# Reading an Acidic Loop: What Makes a Better Binder for a YhcH/YjgK/YiaL Family Protein?

The most distinctive feature of this site is a glutamate in a loop, with another glutamate on its far side and a glycine turn just beyond. The loop belongs to a YhcH/YjgK/YiaL family protein from Streptococcus, and the question is what a small helical binder should place against it. Every structure and every verdict on binding here comes from a model; none has been measured.

Target sequence: MIYDHLLNLTHYKDINPNLDLAIDYLLSHDLRNLDIGTYHISPEVILMVQSNQLSESFDHIFEYHKKYLDIHYVIEGHEVIKLGKGDKVEVEEYLGDIGFIKCSEETSFDLRDNYIAFFFPEEAHQPNGMGSLGNYVKKGVLKVLMA

Starting binder sequence: GRYDANDPEDRAIVQSLLRRRLKNFPRTGPDDLEEYRRGPSMPESVREQRDLVIELLGKGYLSEDDAREIAADLPEPAREFLMRVVQAYLARNQ

A model of the two together, with the target as the first chain:
């Protein structure tokens, strides 16, 4: 898991070529001008621009992926995103490139002001937590094929 | 699996997880016209999600009305996908 400012993302290059492409895209493009939709940066790197409703409640159920790294970037608003930790119990069968897991511990991160979160394969996360700037965010989510 | 379709709380959990699955759709990468032409009419991960929706409908975790409510909160292409699967299921089970 990585949590850092957009301008520091060059520190995380040379891990995976698809991640390098995602980082280069984020450093060379202003996402504020993109409409809601899906953008194919490459066959292995997809940007989804979304308007998401935020939630104040947490059910302690986190999601994870086995093939993809997620990059979460809030374009407008404030989201709280959580990393799931501690004792882990699967809540249903893994399929469709997503699994769900109950975690006994979590760490929260503020997504705003060009701070970005990266969740590697197998890292449990829960997006769309309520921040301080209303019930909705405009956000970019990059899906980066790691395997 | 570990859920009971006769339990309203279990139905709510299963439906909440379905919403989260479908918000990540598509997940397997960009559409590939060449892959479509050479193989099955849809990618494996998309077929797995279709089969899951069919299972949830057949076991009573998901009604047609529930699916419409879920679809109303989904972006395209996930909304169209869910409604097409529901329509196909209903046509098959007349």
């Amino acid at each position: 898991m990585i949590y850092d400012h957009l301008l520091n993302l060059t520190h995380y290059k040379d891990i995976n070529p698809n991640l390098d492409l995602a980082i280069d895209y984020l450093l060379s493009h202003d996402l504020r001008n993109l409409d809601i939709g899906t953008y194919h940066i490459s066959p292995e790197v997809i940007l989804m621009v979304q308007s998401n409703q935020l939630s104040e409640s947490f059910d302690h159920i986190f999601e994870y992926h086995k093939k993809y790294l997620d990059i979460h970037y809030v374009i407008e608003g404030h989201e709280v995103i959580k990393l799931g930790k501690g004792d882990k119990v699967e809540v249903e069968e893994y399929l469709g490139d997503i699994g769900f897991i109950k975690c006994s511990e979590e760490t929260s991160f503020d997504l705003r002001d060009n701070y970005i979160a990266f969740f590697f394969p197998e890292e449990a996360h829960q997006p769309n937590g309520m921040g301080s700037l209303g019930n909705y965010v405009k956000k970019g989510v990059l899906k980066v094929l790691m395997a | 699996g570990r859920y009971d379709a006769n339990d309203p709380e279990d139905r709510a959990i299963v439906q909440s997880l379905l919403r989260r699955r479908l918000k990540n759709f598509p997940r397997t990468g960009p559409d590939d016209l060449e892959e479509y032409r050479r193989g099955p009419s849809m990618p494996e991960s998309v077929r797995e999600q279709r089969d899951l929706v069919i299972e949830l409908l057949g076991k009573g975790y998901l009604s047609e009305d529930d699916a419409r409510e879920i679809a109303a909160d989904l972006p395209e292409p996930a909304r169209e996908f869910l409604m097409r699967v529901v329509q196909a299921y209903l046509a098959r089970n007349q």

The glutamate is the target's E92. In the starting pose, the binder's helix 1 lies across it: R21 forms a salt bridge with E92, and L17 rests on E92 and F100. Next door, R20 pairs with the target's E63. Helix 3 covers the turn at L95 and G96. This design is the first incumbent, and each mutant is compared with the best design so far.

## The polar strand at Q50 and N52

What happens if K23, on the binder's helix 1, becomes arginine? The K23R mutant is predicted to be neutral, so the incumbent stays. K23 makes only light contact with the target's Q50 and N52, while R23 gains a hydrogen bond from its backbone to Q50. Both side chains are long and positively charged, which may be why so little changes.

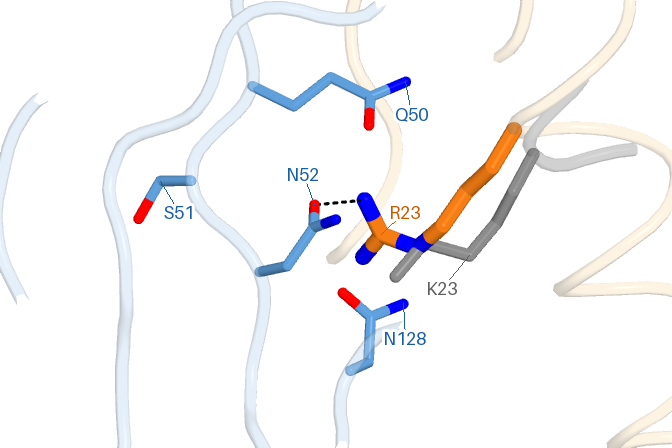
K23R in close-up, with the old side chain in gray, the new one in orange and the target's Q50, S51, N52 and N128 in blue. The close-ups each come from a single predicted structure, whose polar contacts are dashed; the discussion ignores those that don't recur across predictions.

## The acidic loop from E92 to I98

R21 faces the loop from the middle of helix 1. Would lysine, which keeps the positive charge, serve as well? R21K is computed to be strongly unfavorable, and the incumbent stays. R21 holds E92 in a salt bridge, hydrogen-bonds to the backbone of E93 and L95, and lies against L95, I98 and F100. With K21, the model no longer settles on a trustworthy pose, so there are no new contacts to compare. Charge alone is apparently not enough; arginine's larger group, with more hydrogen bonds to offer, may matter.

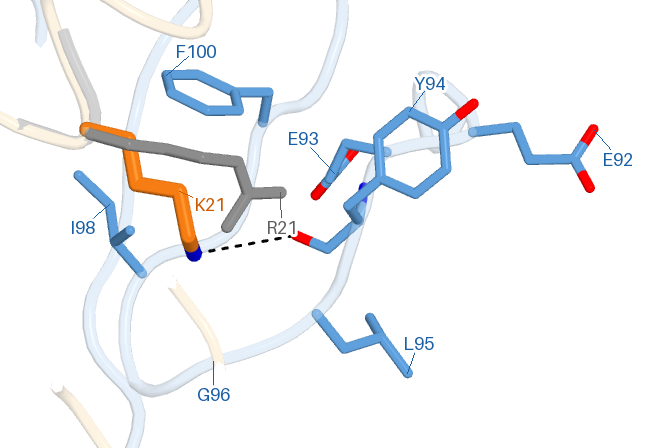
R21K beside the target's E92, E93, L95, I98 and F100.

What if three positions change together: R2Y in the N-terminal loop, L17W on helix 1 and P30T at helix 2? The R2Y/L17W/P30T mutant underperforms the incumbent by a wide margin in silico and is set aside. Before the change, L17 sits on E92 and F100, R2 lightly touches V91, and P30 has no steady target contact. Afterward the pose is too uncertain to read. Tryptophan's bulk at 17 may be hard to fit, but the trial cannot separate the three mutations.

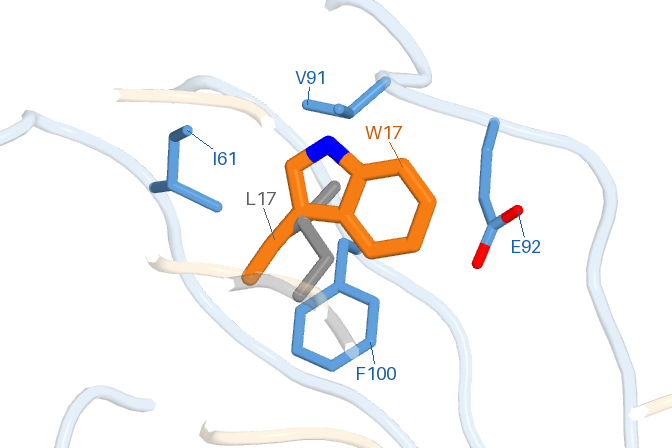
L17W beside the target's I61, V91, E92 and F100.

Now consider R21V/R27E/E48N, which touches helix 1, the loop after it and helix 3. Can the interface absorb all three? This mutant is predicted to be highly deleterious, and the incumbent remains. R21 loses its charge, R27, which lightly contacts Y68, has its charge reversed, and E48 gives up a side chain that hydrogen-bonds to the backbone of G96. No reliable pose replaces the old one. Valine cannot form a salt bridge with E92, a plausible contributor, though blame cannot be divided among the three.

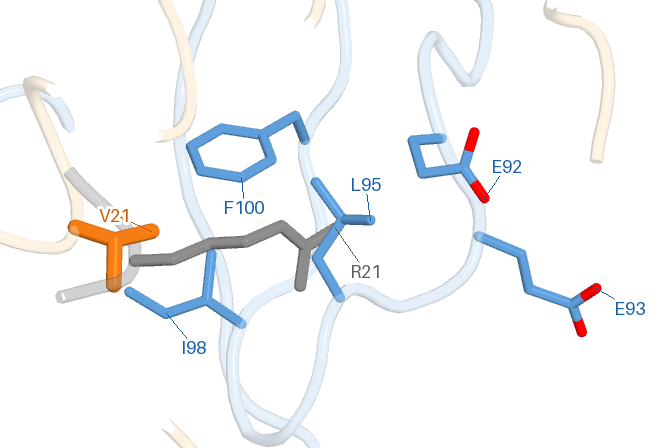
R21V beside the target's E92, E93, L95, I98 and F100.

## The strands around K143

N24 is on helix 1, facing K143. Does the smaller serine do better or worse there? N24S is predicted to be beneficial, and it becomes the incumbent. On paper this is surprising: N24 rests on I98 and hydrogen-bonds to K143, whereas S24 only grazes M48, E63, I98 and K143. The listed contacts do not explain the gain.

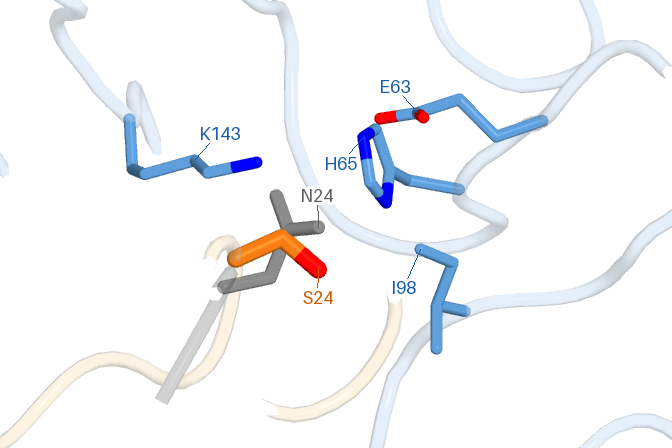
N24S beside the target's E63, H65, I98 and K143.

With S24 in place, what do L17M/S24T on helix 1 and G29T in the following loop do together? The triple mutant is computed to be unfavorable, so the incumbent is kept. M17 still covers F100 but trades E92 for I61. T24 keeps light contact with I98 and K143 and adds H65, and position 29 has no steady contact either way. Elsewhere, R21 loses its hydrogen bond to the backbone of I98, K23 its backbone bond to Q50, and S45 its contact with G96. Those losses fit the result, but no single mutation can be held responsible.

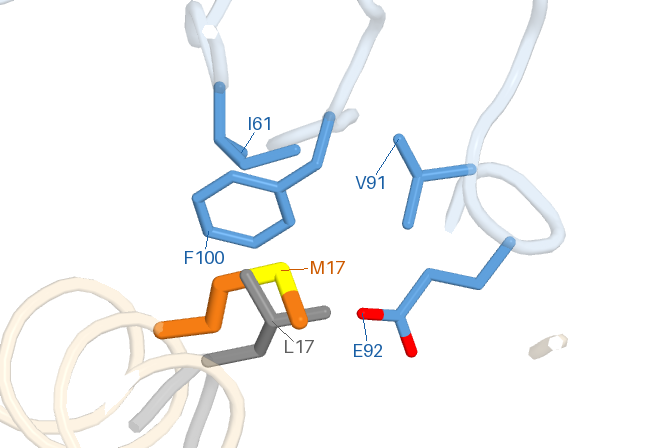
L17M beside the target's I61, V91, E92 and F100.

## The binder's loops and the strand at Q50

P75 is in a loop with no steady target contact. Is P75S therefore free of consequence? The model says no: P75S is predicted to be harmful, and the incumbent stays. S75 does not reach the target steadily either, but K23's backbone hydrogen bond to Q50 disappears. Why a change at 75 should coincide with that loss is not clear from the contacts.

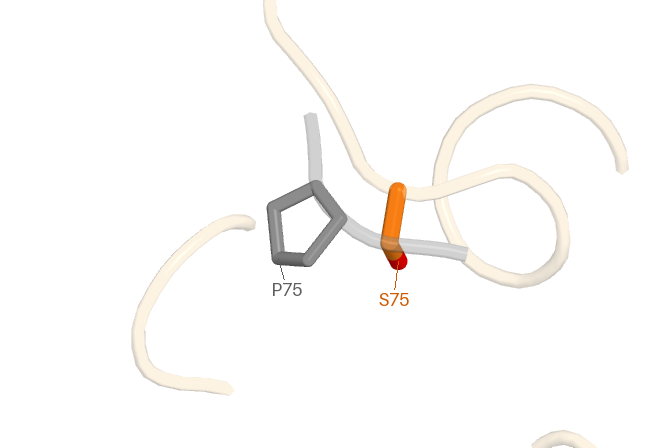
P75S in close-up, with no target residue near enough to be drawn.

P40 is another loop proline without a steady target contact. What does P40G do? It underperforms the incumbent in silico and is not carried forward. K23 again loses its backbone bond to Q50, and S45 loses both its contact with G96 and its hydrogen bond to D97. Glycine is more flexible than proline, so a looser loop may disturb its neighbors.

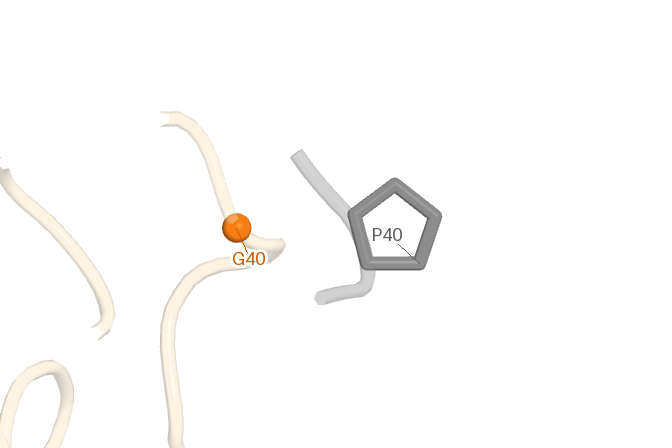
P40G in close-up, with the old binder laid onto the new pose and no target residue near enough to be drawn.

Next, K23R and P75S return, joined by F25N in the loop after helix 1. How does the K23R/F25N/P75S mutant compare? It outperforms the incumbent in silico and replaces it. R23 keeps the backbone bond to Q50 and now also lies against N52. N25 keeps F25's light touch on M48 and adds one on G96. S75 now rests on Q50 and hydrogen-bonds to the backbone of S51. Small polar side chains suit this polar stretch, a reasonable inference, but the credit belongs to the set: K23R alone was neutral and P75S alone was worse, each in an earlier background.

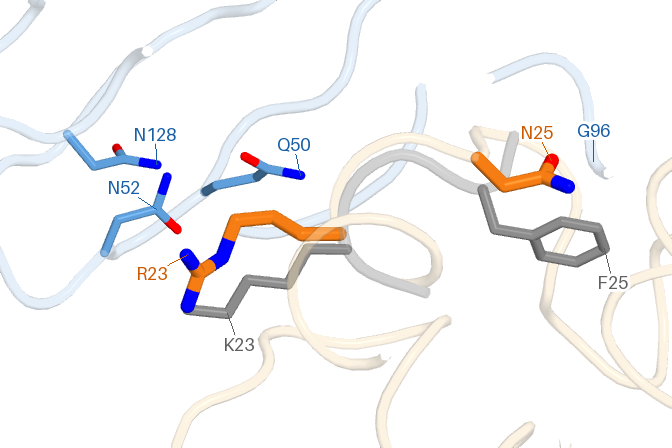
K23R and F25N beside the target's Q50, N52, G96 and N128.

What if R23I/S24Q on helix 1 are combined with E76D in the loop beside S75? The mutant is predicted to be severely deleterious, and the incumbent holds. I23 keeps the backbone bond to Q50 but not the contact with N52. Q24 sits against E63 and I98, losing S24's hydrogen bond to K143. D76 loses E76's light touch on I36 and G37, while S75 lets go of Q50 and S51 and S45 of D97. A greasy isoleucine is a poor match for polar N52, though the three mutations remain entangled.

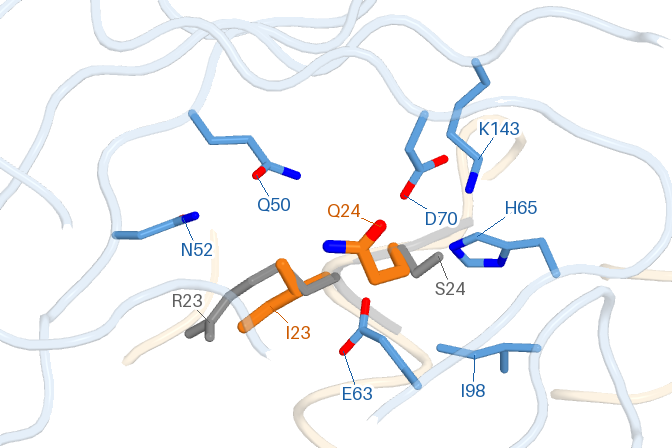
S24Q and R23I beside the target's Q50, N52, E63, I98 and K143.

## The turn at G96 and the edges of the acidic loop

Q49, on helix 3, faces the turn at G96. Would isoleucine be a fair exchange? Q49I is computed to be favorable and becomes the incumbent. Q49 only brushes G96, whereas I49 rests firmly against it. Glycine has no side chain of its own, so a nonpolar partner may cover it better than a polar one.

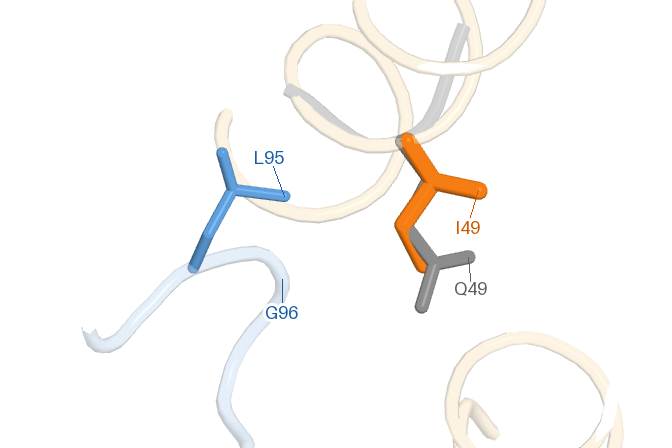
Q49I beside the target's L95 and G96.

What follows from R2L in the N-terminal loop, G29I after helix 1 and L33V on helix 2? The R2L/G29I/L33V mutant is predicted to be far worse, so the incumbent stays. R2 hydrogen-bonds to the backbone of V91, and L2 has no steady contact to replace it. Positions 29 and 33 have none before or after, and S75 loses its contact with Q50. Leucine cannot make R2's hydrogen bond, which may contribute, but the mutations were not tested separately.

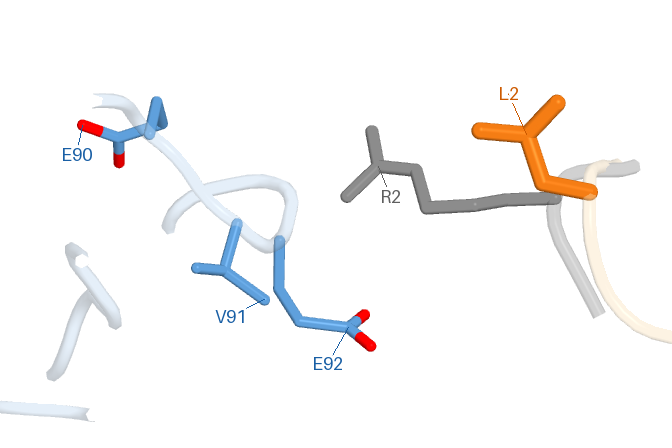
R2L beside the target's E90, V91 and E92.

S16 sits on helix 1 with no steady target contact. Can asparagine add something useful? S16N is predicted to be harmless but no improvement, and the incumbent is retained. N16 gains only a light touch on D59, probably too little to matter.

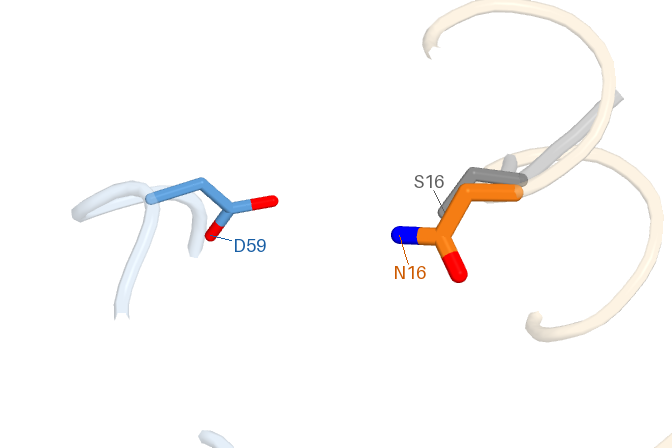
S16N beside the target's D59.

Back at R21, what does leucine do, with size but no charge? R21L is computed to be very unfavorable, and the incumbent stands. R21 now hydrogen-bonds to the backbone of I98 as well as E93 and L95, alongside its salt bridge with E92. L21 yields no dependable pose. It can offer neither charge nor side-chain hydrogen bonds, which fits the result.

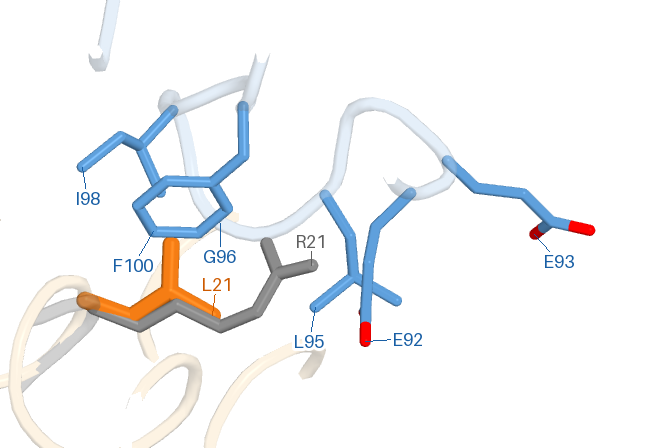
R21L, laid onto the earlier design's pose, beside the target's E92, E93, L95, I98 and F100.

## Q50 and N52 once more

Could histidine replace R23 on helix 1? R23H is predicted to be deleterious, and the incumbent is kept. Locally, H23 looks well placed: it keeps the backbone bond to Q50, lies against Q50 and hydrogen-bonds to N52. Yet S24 loses K143, and S75 loses both Q50 and S51. Those losses may outweigh the local gain.

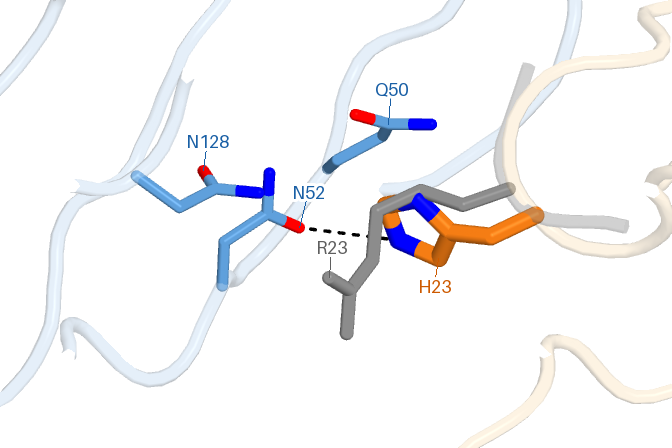
R23H beside the target's Q50, N52 and N128.

Finally, does N25 in the loop benefit from one more carbon? N25Q is predicted to be neutral, leaving the incumbent in place. Both side chains lightly touch M48 and G96, and two polar amides so alike give little reason to expect a difference.

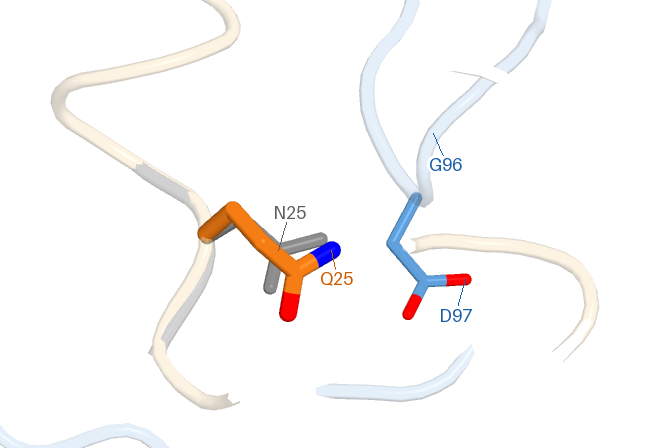
N25Q beside the target's G96 and D97.

## What this target wants from a binder

The best design is the starting binder with K23R/N24S/F25N/Q49I/P75S, and it is predicted to be far better than the start.

Final binder sequence: GRYDANDPEDRAIVQSLLRRRLRSNPRTGPDDLEEYRRGPSMPESVREIRDLVIELLGKGYLSEDDAREIAADLSEPAREFLMRVVQAYLARNQ

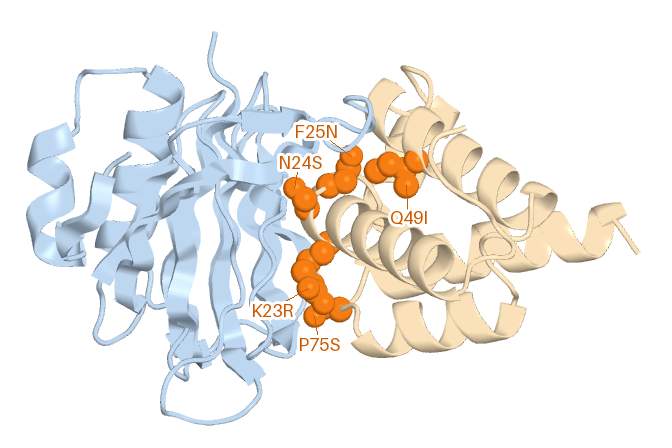
The whole final complex, with the target in pale blue, the binder in pale orange and the side chains that differ from the start as orange spheres.

The predictions favor arginine at binder position 21 above all. Facing E92 and the backbone of E93, L95 and I98, it has no tested substitute: lysine and leucine each fail alone, and valine fails in company. R20, paired with E63, was never varied, so its importance is only suggested by its contacts. Leucine at 17 covers E92 and F100; tryptophan and methionine both appear in losing sets, which hints at keeping leucine without proving it.

Along Q50 to N52, the predictions favor a long, positively charged side chain at 23, with lysine and arginine similar in the one direct comparison and histidine worse. Serine at 24 is favored over asparagine near K143, for reasons the contacts leave open. Serine at 75 helps only as part of a set, and at 25 asparagine and glutamine do equally well. At 49, beside G96, isoleucine is favored over glutamine.

What should be avoided? Above all, giving up arginine at 21. Positions without target contact also deserve care, since P40G is predicted to be harmful. Finally, a new local contact is no guarantee of a gain, as R23H shows: check what the neighbors lose.